The target is a bacterial protein containing a DUF1667 domain. Its binding site combines exposed strands, an adjoining loop and a helical face bearing both nonpolar and positively charged side chains.

Target sequence: MSKKVIITCINCPMGCEVELTVENEKIISIEGNRCPAGKEYVKEEYYNPTRILTTTMRVKNGVLPVIPVKSSKPIPKNKLKEAMIKTAEKEIEAPIRINEVLIENIVDTEADIVASRSLDKNL

The starting design is a minibinder of 79 residues: GYDDYEKTVIKILISELEKQFKKKLNKKQLDEVMEKLTTVIQELRKLTPEPTKEQPILIQIAASEVVLKFGESLNIDIN

A model of the two together, with the target as the first chain:
Amino acid sequence: MSKKVIITCINCPMGCEVELTVENEKIISIEGNRCPAGKEYVKEEYYNPTRILTTTMRVKNGVLPVIPVKSSKPIPKNKLKEAMIKTAEKEIEAPIRINEVLIENIVDTEADIVASRSLDKNL
Amino acid sequence: GYDDYEKTVIKILISELEKQFKKKLNKKQLDEVMEKLTTVIQELRKLTPEPTKEQPILIQIAASEVVLKFGESLNIDIN
């Protein structure tokens, strides 16, 4: 039995909702795209999904014990858990500036982990 | 209730989700994500009832996964 998946195309100005019919992990039909680029976008998203990682890192001597961090670009969805673990295992020293690179090339994705805000040192 | 560390992690993760969503969660959405977070943290406390050096790391990972998955469900439920 096939299943249906809906992916919103972000390259389309209208934000087209594209419906994929999938059988045995393969796309057998694509409907709802308004342009060829939307069709290729949803194919790539389905076979190789990526996400911005958003998580926290522990902070030593900061006014807060944790700081929000995010990946500098989307990383493969199947690497999110490993990236979360590596990020959680590291503790960083305050002060921290917004957008400071805290981890380079997280789990070989070419993405960095950066600070989503600044955090002052505790007294 | 949660301790100060867990409260801080949760506040940060929800705030970051709202920034990505570009609006505040409504009451139903907030209640749903808080219920999922409470369940996961309670399970972790049962498995690690004594404070350990690993407990903050485990809480951070579990909460991050819950919020990430919840954010994905918001994007899918746009029908």

The binder's first helix lies against target Thr54 to Thr56 and a nonpolar patch running from Pro65 to Pro68. Its third helix forms hydrogen bonds to target Thr55 and Thr56, covers Met84, Ile85 and Ala88, and pairs acidic side chains with Arg51, Lys77 and Lys81. All structures here are modeled, so every effect on binding is a prediction rather than a measurement. Each candidate is made from, and compared with, the best design so far, called the incumbent.

The first candidate, Ile78Asn, scores about level with the starting design. Near the binder's C-terminus, isoleucine makes no consistent contact, and asparagine only grazes target Arg51 and Ile52. Binder Tyr5 also loses touch with target Pro65, at no evident net cost. The starting design stays.

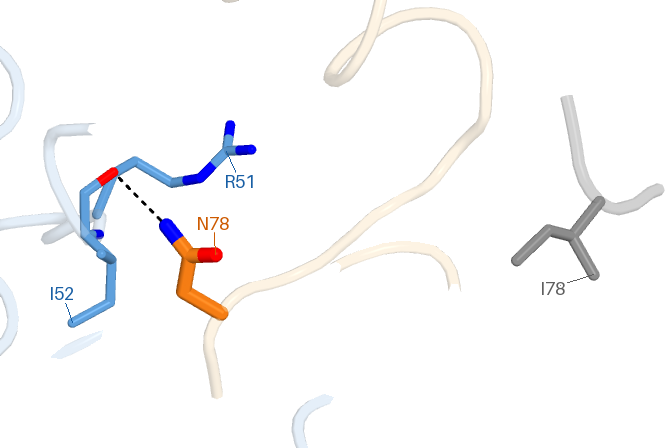
Ile78Asn near target Arg51 and Ile52, with the old binder overlaid on the new pose, the old side chain gray, the new one orange and target residues blue. Here and below, any dashes link polar atoms that lie close in one sampled model; the discussion ignores those that don't recur across predictions.

Ile57Tyr, in the third helix, is predicted to bind worse. Isoleucine rests against target Arg58 and Ala88, whereas tyrosine keeps Ala88 and trades Arg58 for Glu89. The larger ring may fit this spot less well.

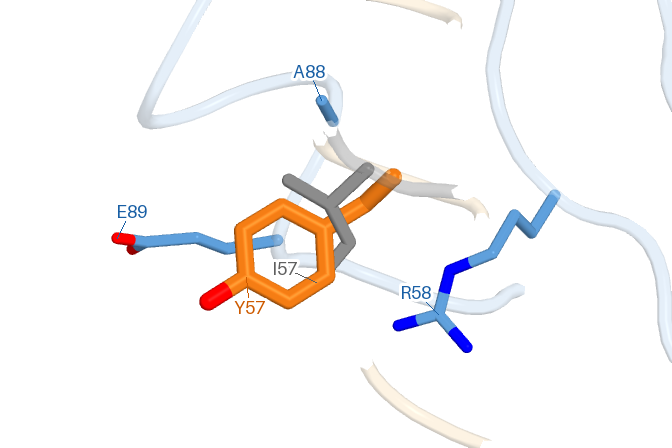
Ile57Tyr beside target Arg58, Ala88 and Glu89.

Val9Glu is strongly disfavored by the calculation. This first-helix valine sits against target Val66, and the candidate has no reliable bound arrangement. A likely cause is the cost of stripping water from a carboxylate to place it on a nonpolar surface.

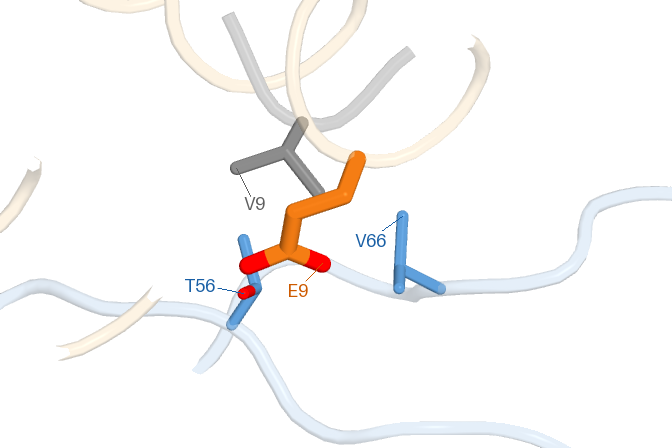
Val9Glu overlaid on the incumbent's pose, with target Thr56 and Val66.

Glu72Asp is expected to be a stronger binder and becomes the incumbent. From late in the third helix, either acid forms salt bridges with target Arg51 and Lys77, so the contacts alone do not explain the gain. Aspartate, shorter by one methylene, may give up less freedom in making the same pairings.

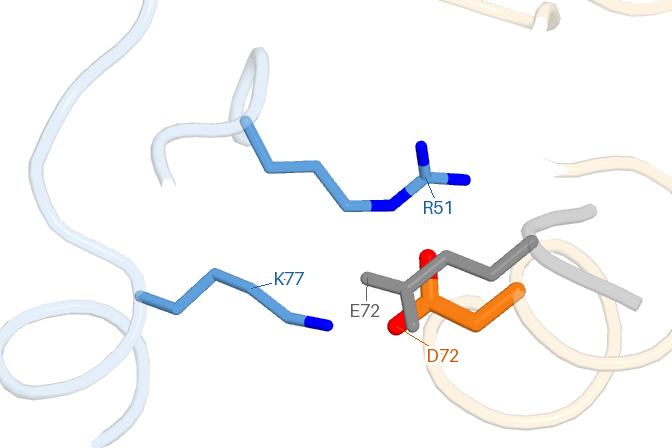
Glu72Asp with target Arg51 and Lys77.

Together, Glu16Leu, Gln20Met and Gln60Glu score far below the new incumbent. Binder Glu16 normally lies against target Thr54 and Pro68, Gln20 brushes Ile52 and Thr54, and Gln60 hydrogen-bonds to Thr56, including its backbone. The candidate cannot be placed with confidence. Replacing the Gln60 amide with an acid removes a hydrogen-bond donor, but its effect cannot be separated from the others.

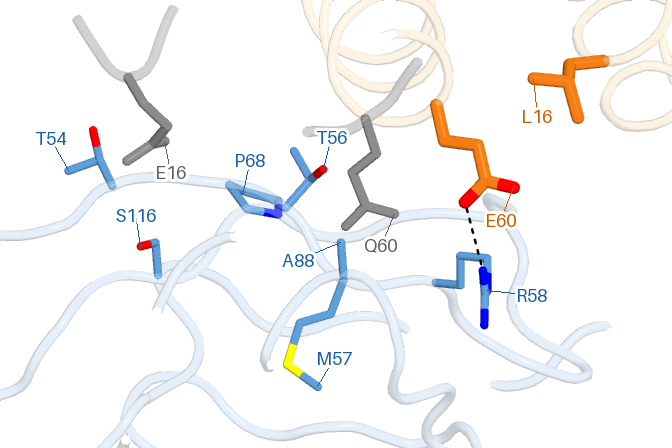
Gln60Glu and Glu16Leu among target Thr54, Thr56, Arg58 and Pro68.

A candidate combining Glu16Trp, Glu65Tyr and Asn79Ser is predicted to bind much worse. It introduces a bulky ring where binder Glu16 meets target Thr54 and Pro68, and removes the charge that pairs Glu65 with target Lys81. The terminal Asn79 has no regular partner to lose. No dependable pose emerges, and crowding and lost attraction are both plausible causes.

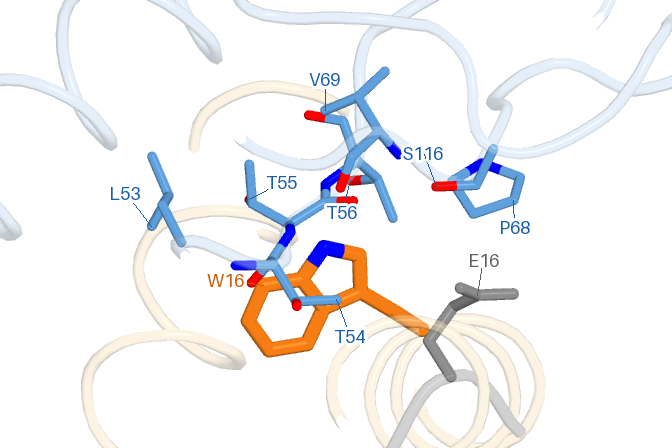
Glu16Trp overlaid on the incumbent's pose, near target Thr54, Pro68 and Ser116.

Glu65Met alone also scores far below the incumbent. The third-helix glutamate lies along target Lys81 and Met84 and forms a salt bridge with the lysine. Methionine offers similar length without the charge, and its binding mode is uncertain, suggesting that nonpolar contact cannot replace this ion pair.

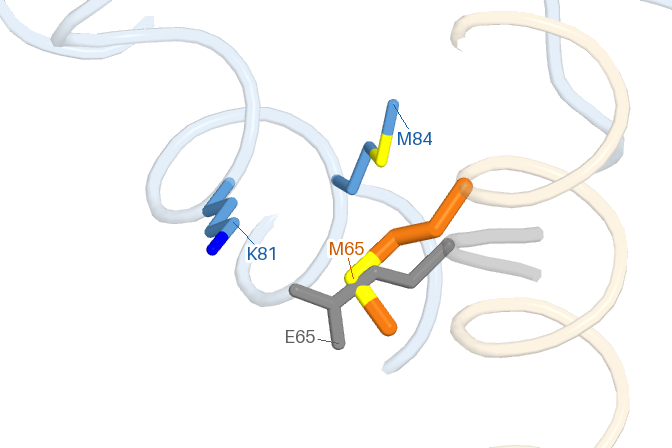
Glu65Met beside target Lys81 and Met84.

With Glu16Phe, Gly71Leu and Asp72Gln, the design is expected to be a much weaker binder. Glutamine removes the charge facing target Arg51 and Lys77, phenylalanine adds bulk by Thr54 and Pro68, and leucine fills a position with no stable target contact. Without a trustworthy pose, their shares of the loss remain unknown.

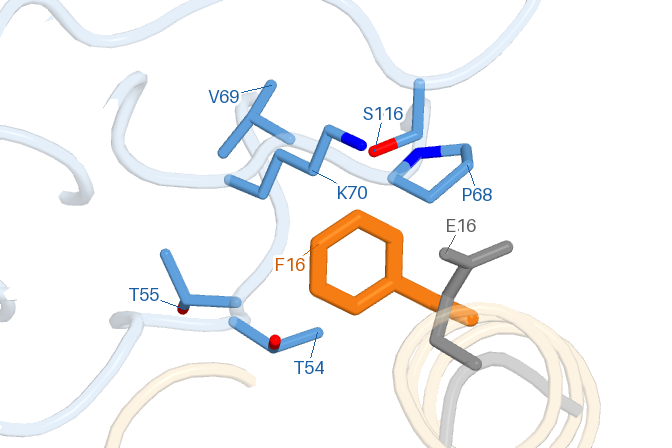
Glu16Phe overlaid on the incumbent's pose, near target Thr54, Pro68 and Lys70.

Ile12Leu, in the first helix, is disfavored by the calculation. Both isomers touch target Thr56, Val66 and Pro68, and leucine also reaches Ile67. Lost contacts therefore cannot explain the result. Isoleucine's branching may simply match this surface better.

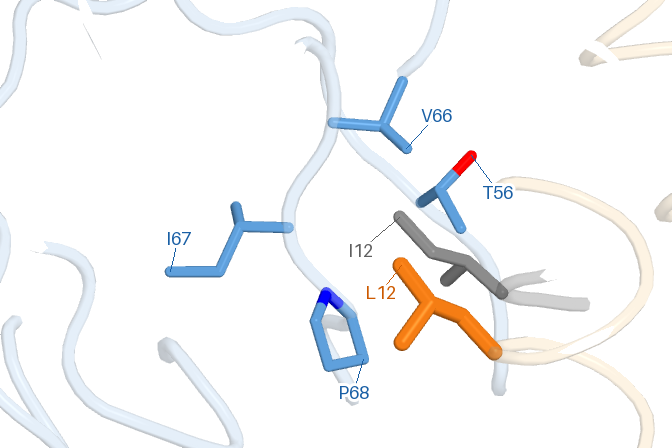
Ile12Leu against target Thr56, Val66, Ile67 and Pro68.

Tyr5Met, Leu13Ala and Glu16Asp together are predicted to bind far worse. They remove the ring lying on target Pro65 and Val66, trim the side chain covering Thr55 and Thr56, and shorten the acid beside Thr54 and Pro68. The model finds no convincing placement, perhaps because packing is thinned along so much of the first helix.

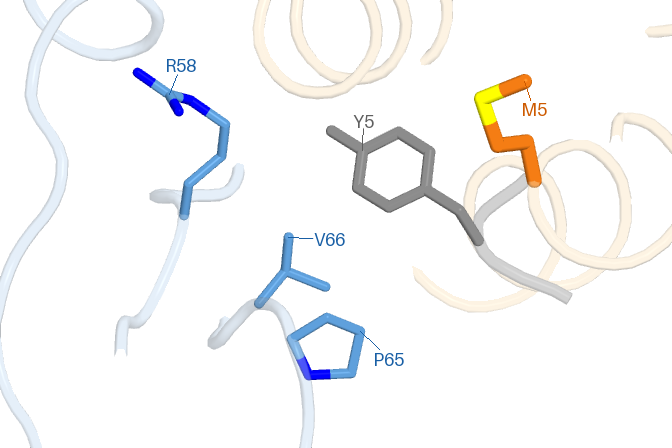
Tyr5Met overlaid on the incumbent's pose, with target Arg58, Pro65 and Val66.

Gln60Thr leaves predicted binding essentially unchanged, and the incumbent stays. Threonine keeps the contact with target Ala88 but gives up glutamine's hydrogen bonds and packing with Thr56. Those bonds may bring little net benefit, as can happen when polar groups bond equally well to water.

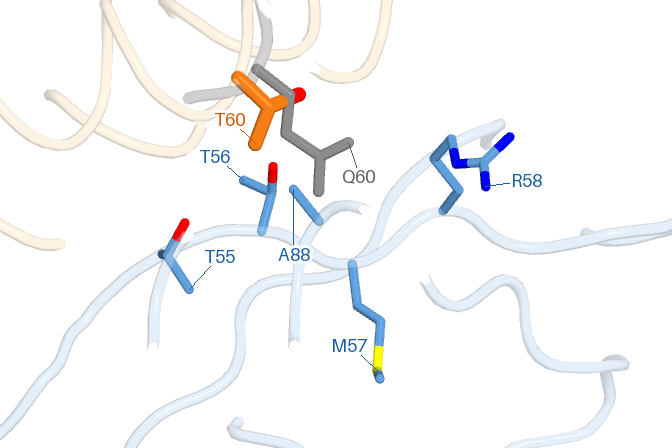
Gln60Thr near target Thr56, Arg58 and Ala88.

The combination of Tyr5Phe, Pro56Met and Asp77Lys is favored by the calculation, and all three join Asp72 in the incumbent. Binder Phe5 keeps target Val66 and exchanges Pro65 for Arg58. Met56 also meets that arginine, where proline had no lasting contact, while binder Gln60 gains a hydrogen bond to it and Ile57 loses touch with it. Binder position 77, previously unengaged, now forms a backbone hydrogen bond with the backbone of target Ile6, an interaction that does not directly use lysine's charge. No single substitution can be given the credit.

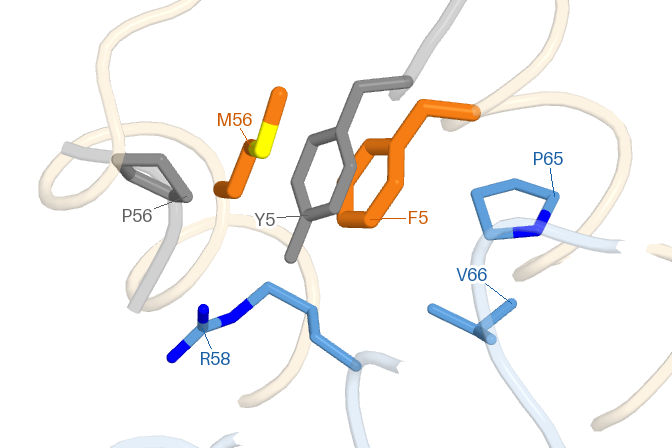
Tyr5Phe and Pro56Met with target Arg58, Pro65 and Val66.

Ile61Met scores below this incumbent. From the third helix, isoleucine spans target Lys81, Ile85 and Ala88, whereas methionine retains only Ile85. Binder Glu65 also loses its packing and salt bridge with Lys81, so the branched side chain may help position that lysine.

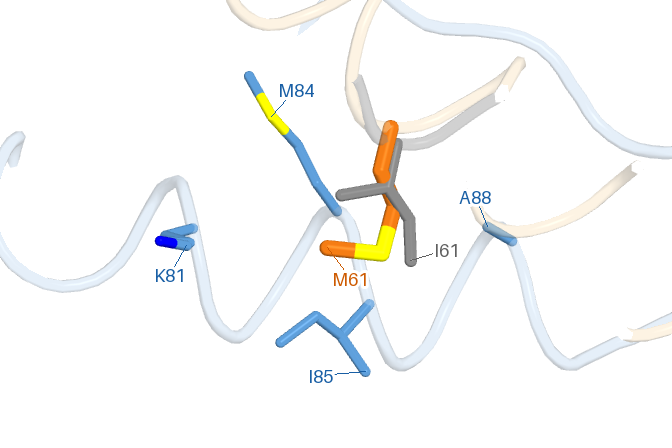
Ile61Met among target Lys81, Met84, Ile85 and Ala88.

A candidate carrying Gln20Glu, Met56Val and Gln60Tyr is expected to be a far weaker binder. Binder Gln20 only skims target Thr54, but Met56 and Gln60 both engage Arg58, and the candidate has no well-defined pose. Since threonine is tolerated at position 60 in the earlier design, tyrosine's bulk is a likelier problem than lost bonds to Thr56, though either other substitution could contribute.

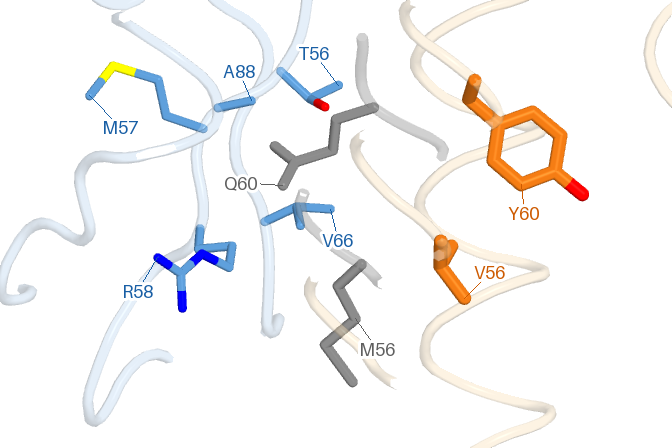
Gln60Tyr and Met56Val near target Thr56, Arg58 and Ala88.

Phe5Tyr, Glu16Gln and Ile61Tyr are heavily disfavored by the calculation as a set. Position 5 loses target Arg58, while Gln16 trades Pro68 for Thr54 and a hydrogen bond to Ser116. Tyr61 exchanges target Ala88 for Met84, and binder Glu65 no longer nestles against Lys81. The ring at 61 may disturb the helical face, but its effect is not isolated.

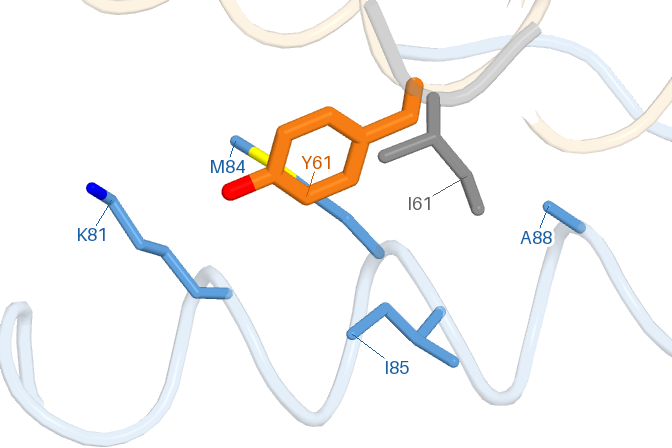
Ile61Tyr among target Lys81, Met84, Ile85 and Ala88.

Ser15Glu scores about the same as the incumbent and is not kept. Neither residue makes a persistent target contact from this first-helix position, which probably explains the tolerance.

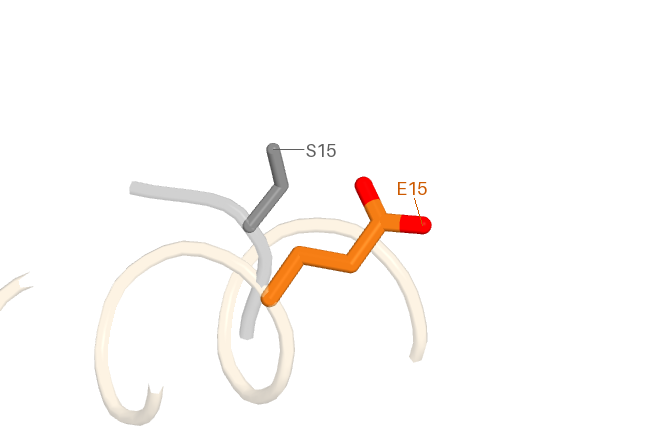
Ser15Glu, with no target residue close enough to be drawn.

Phe5Tyr, Thr8Ile and Ile78Leu yield a design predicted to bind worse. Tyr5 swaps target Arg58 for Pro65, Ile8 keeps threonine's contacts with Pro65 and Val66, and Leu78 settles against Val5, which isoleucine only brushes. Elsewhere, binder Ile57 regains target Arg58 and binder Leu68 loses target Leu80. These mixed changes point to no single cause.

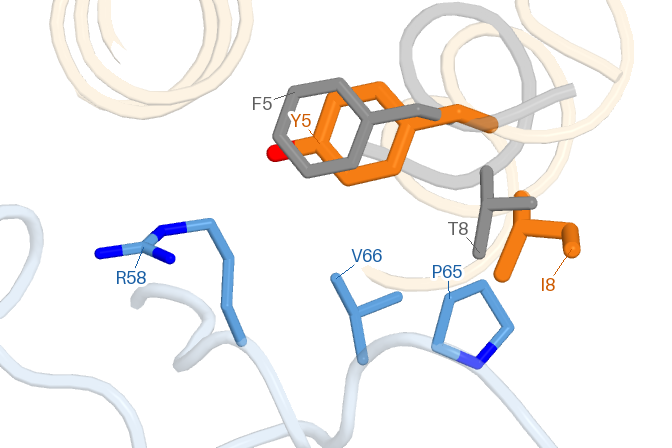
Phe5Tyr and Thr8Ile with target Arg58, Pro65 and Val66.

The best design overall carries Tyr5Phe, Pro56Met, Glu72Asp and Asp77Lys. Its interface is modeled with confidence, and it is predicted to bind far better than the starting design.

Final sequence: GYDDFEKTVIKILISELEKQFKKKLNKKQLDEVMEKLTTVIQELRKLTPEPTKEQMILIQIAASEVVLKFGDSLNIKIN

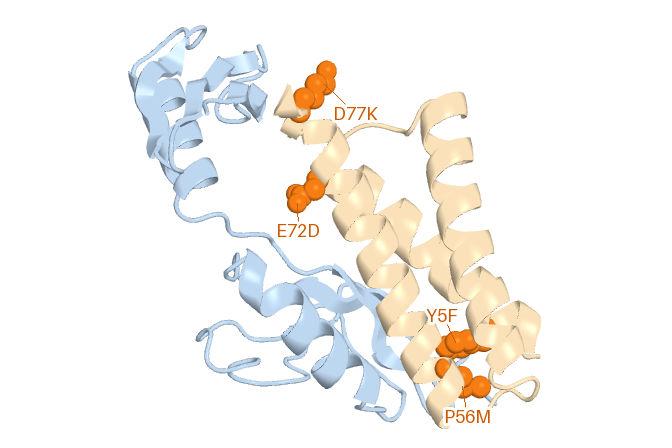
The whole final complex, with the target pale blue, the binder pale orange and side chains that differ from the start as orange spheres.

Against this target, the predictions favor closely fitted nonpolar side chains flanked by acids. On the binder's first helix, Val9, Ile12 and Leu13 cover the surface around target Val66, Pro68 and Thr56. On the third, branched Ile57 and Ile61 suit the face around target Ile85 and Ala88. Binder Glu65 supplies the charge for target Lys81, and at position 72 aspartate is preferred to glutamate opposite target Arg51 and Lys77. Binder Phe5, Met56 and Lys77 are favored as a group, in a design that packs around target Arg58 and pairs the backbone of binder residues 75, 77 and 79 with target Thr8, Ile6 and Lys4.

The predictions argue against placing an acid at binder position 9, removing the charge at 65, or reshaping the isoleucines at 12, 57 and 61. Keeping Glu16 is prudent, although its replacements appear only alongside other substitutions. Positions 15 and 78 each tolerate a polar substitution, and position 60 accepts the smaller threonine, all without predicted gain.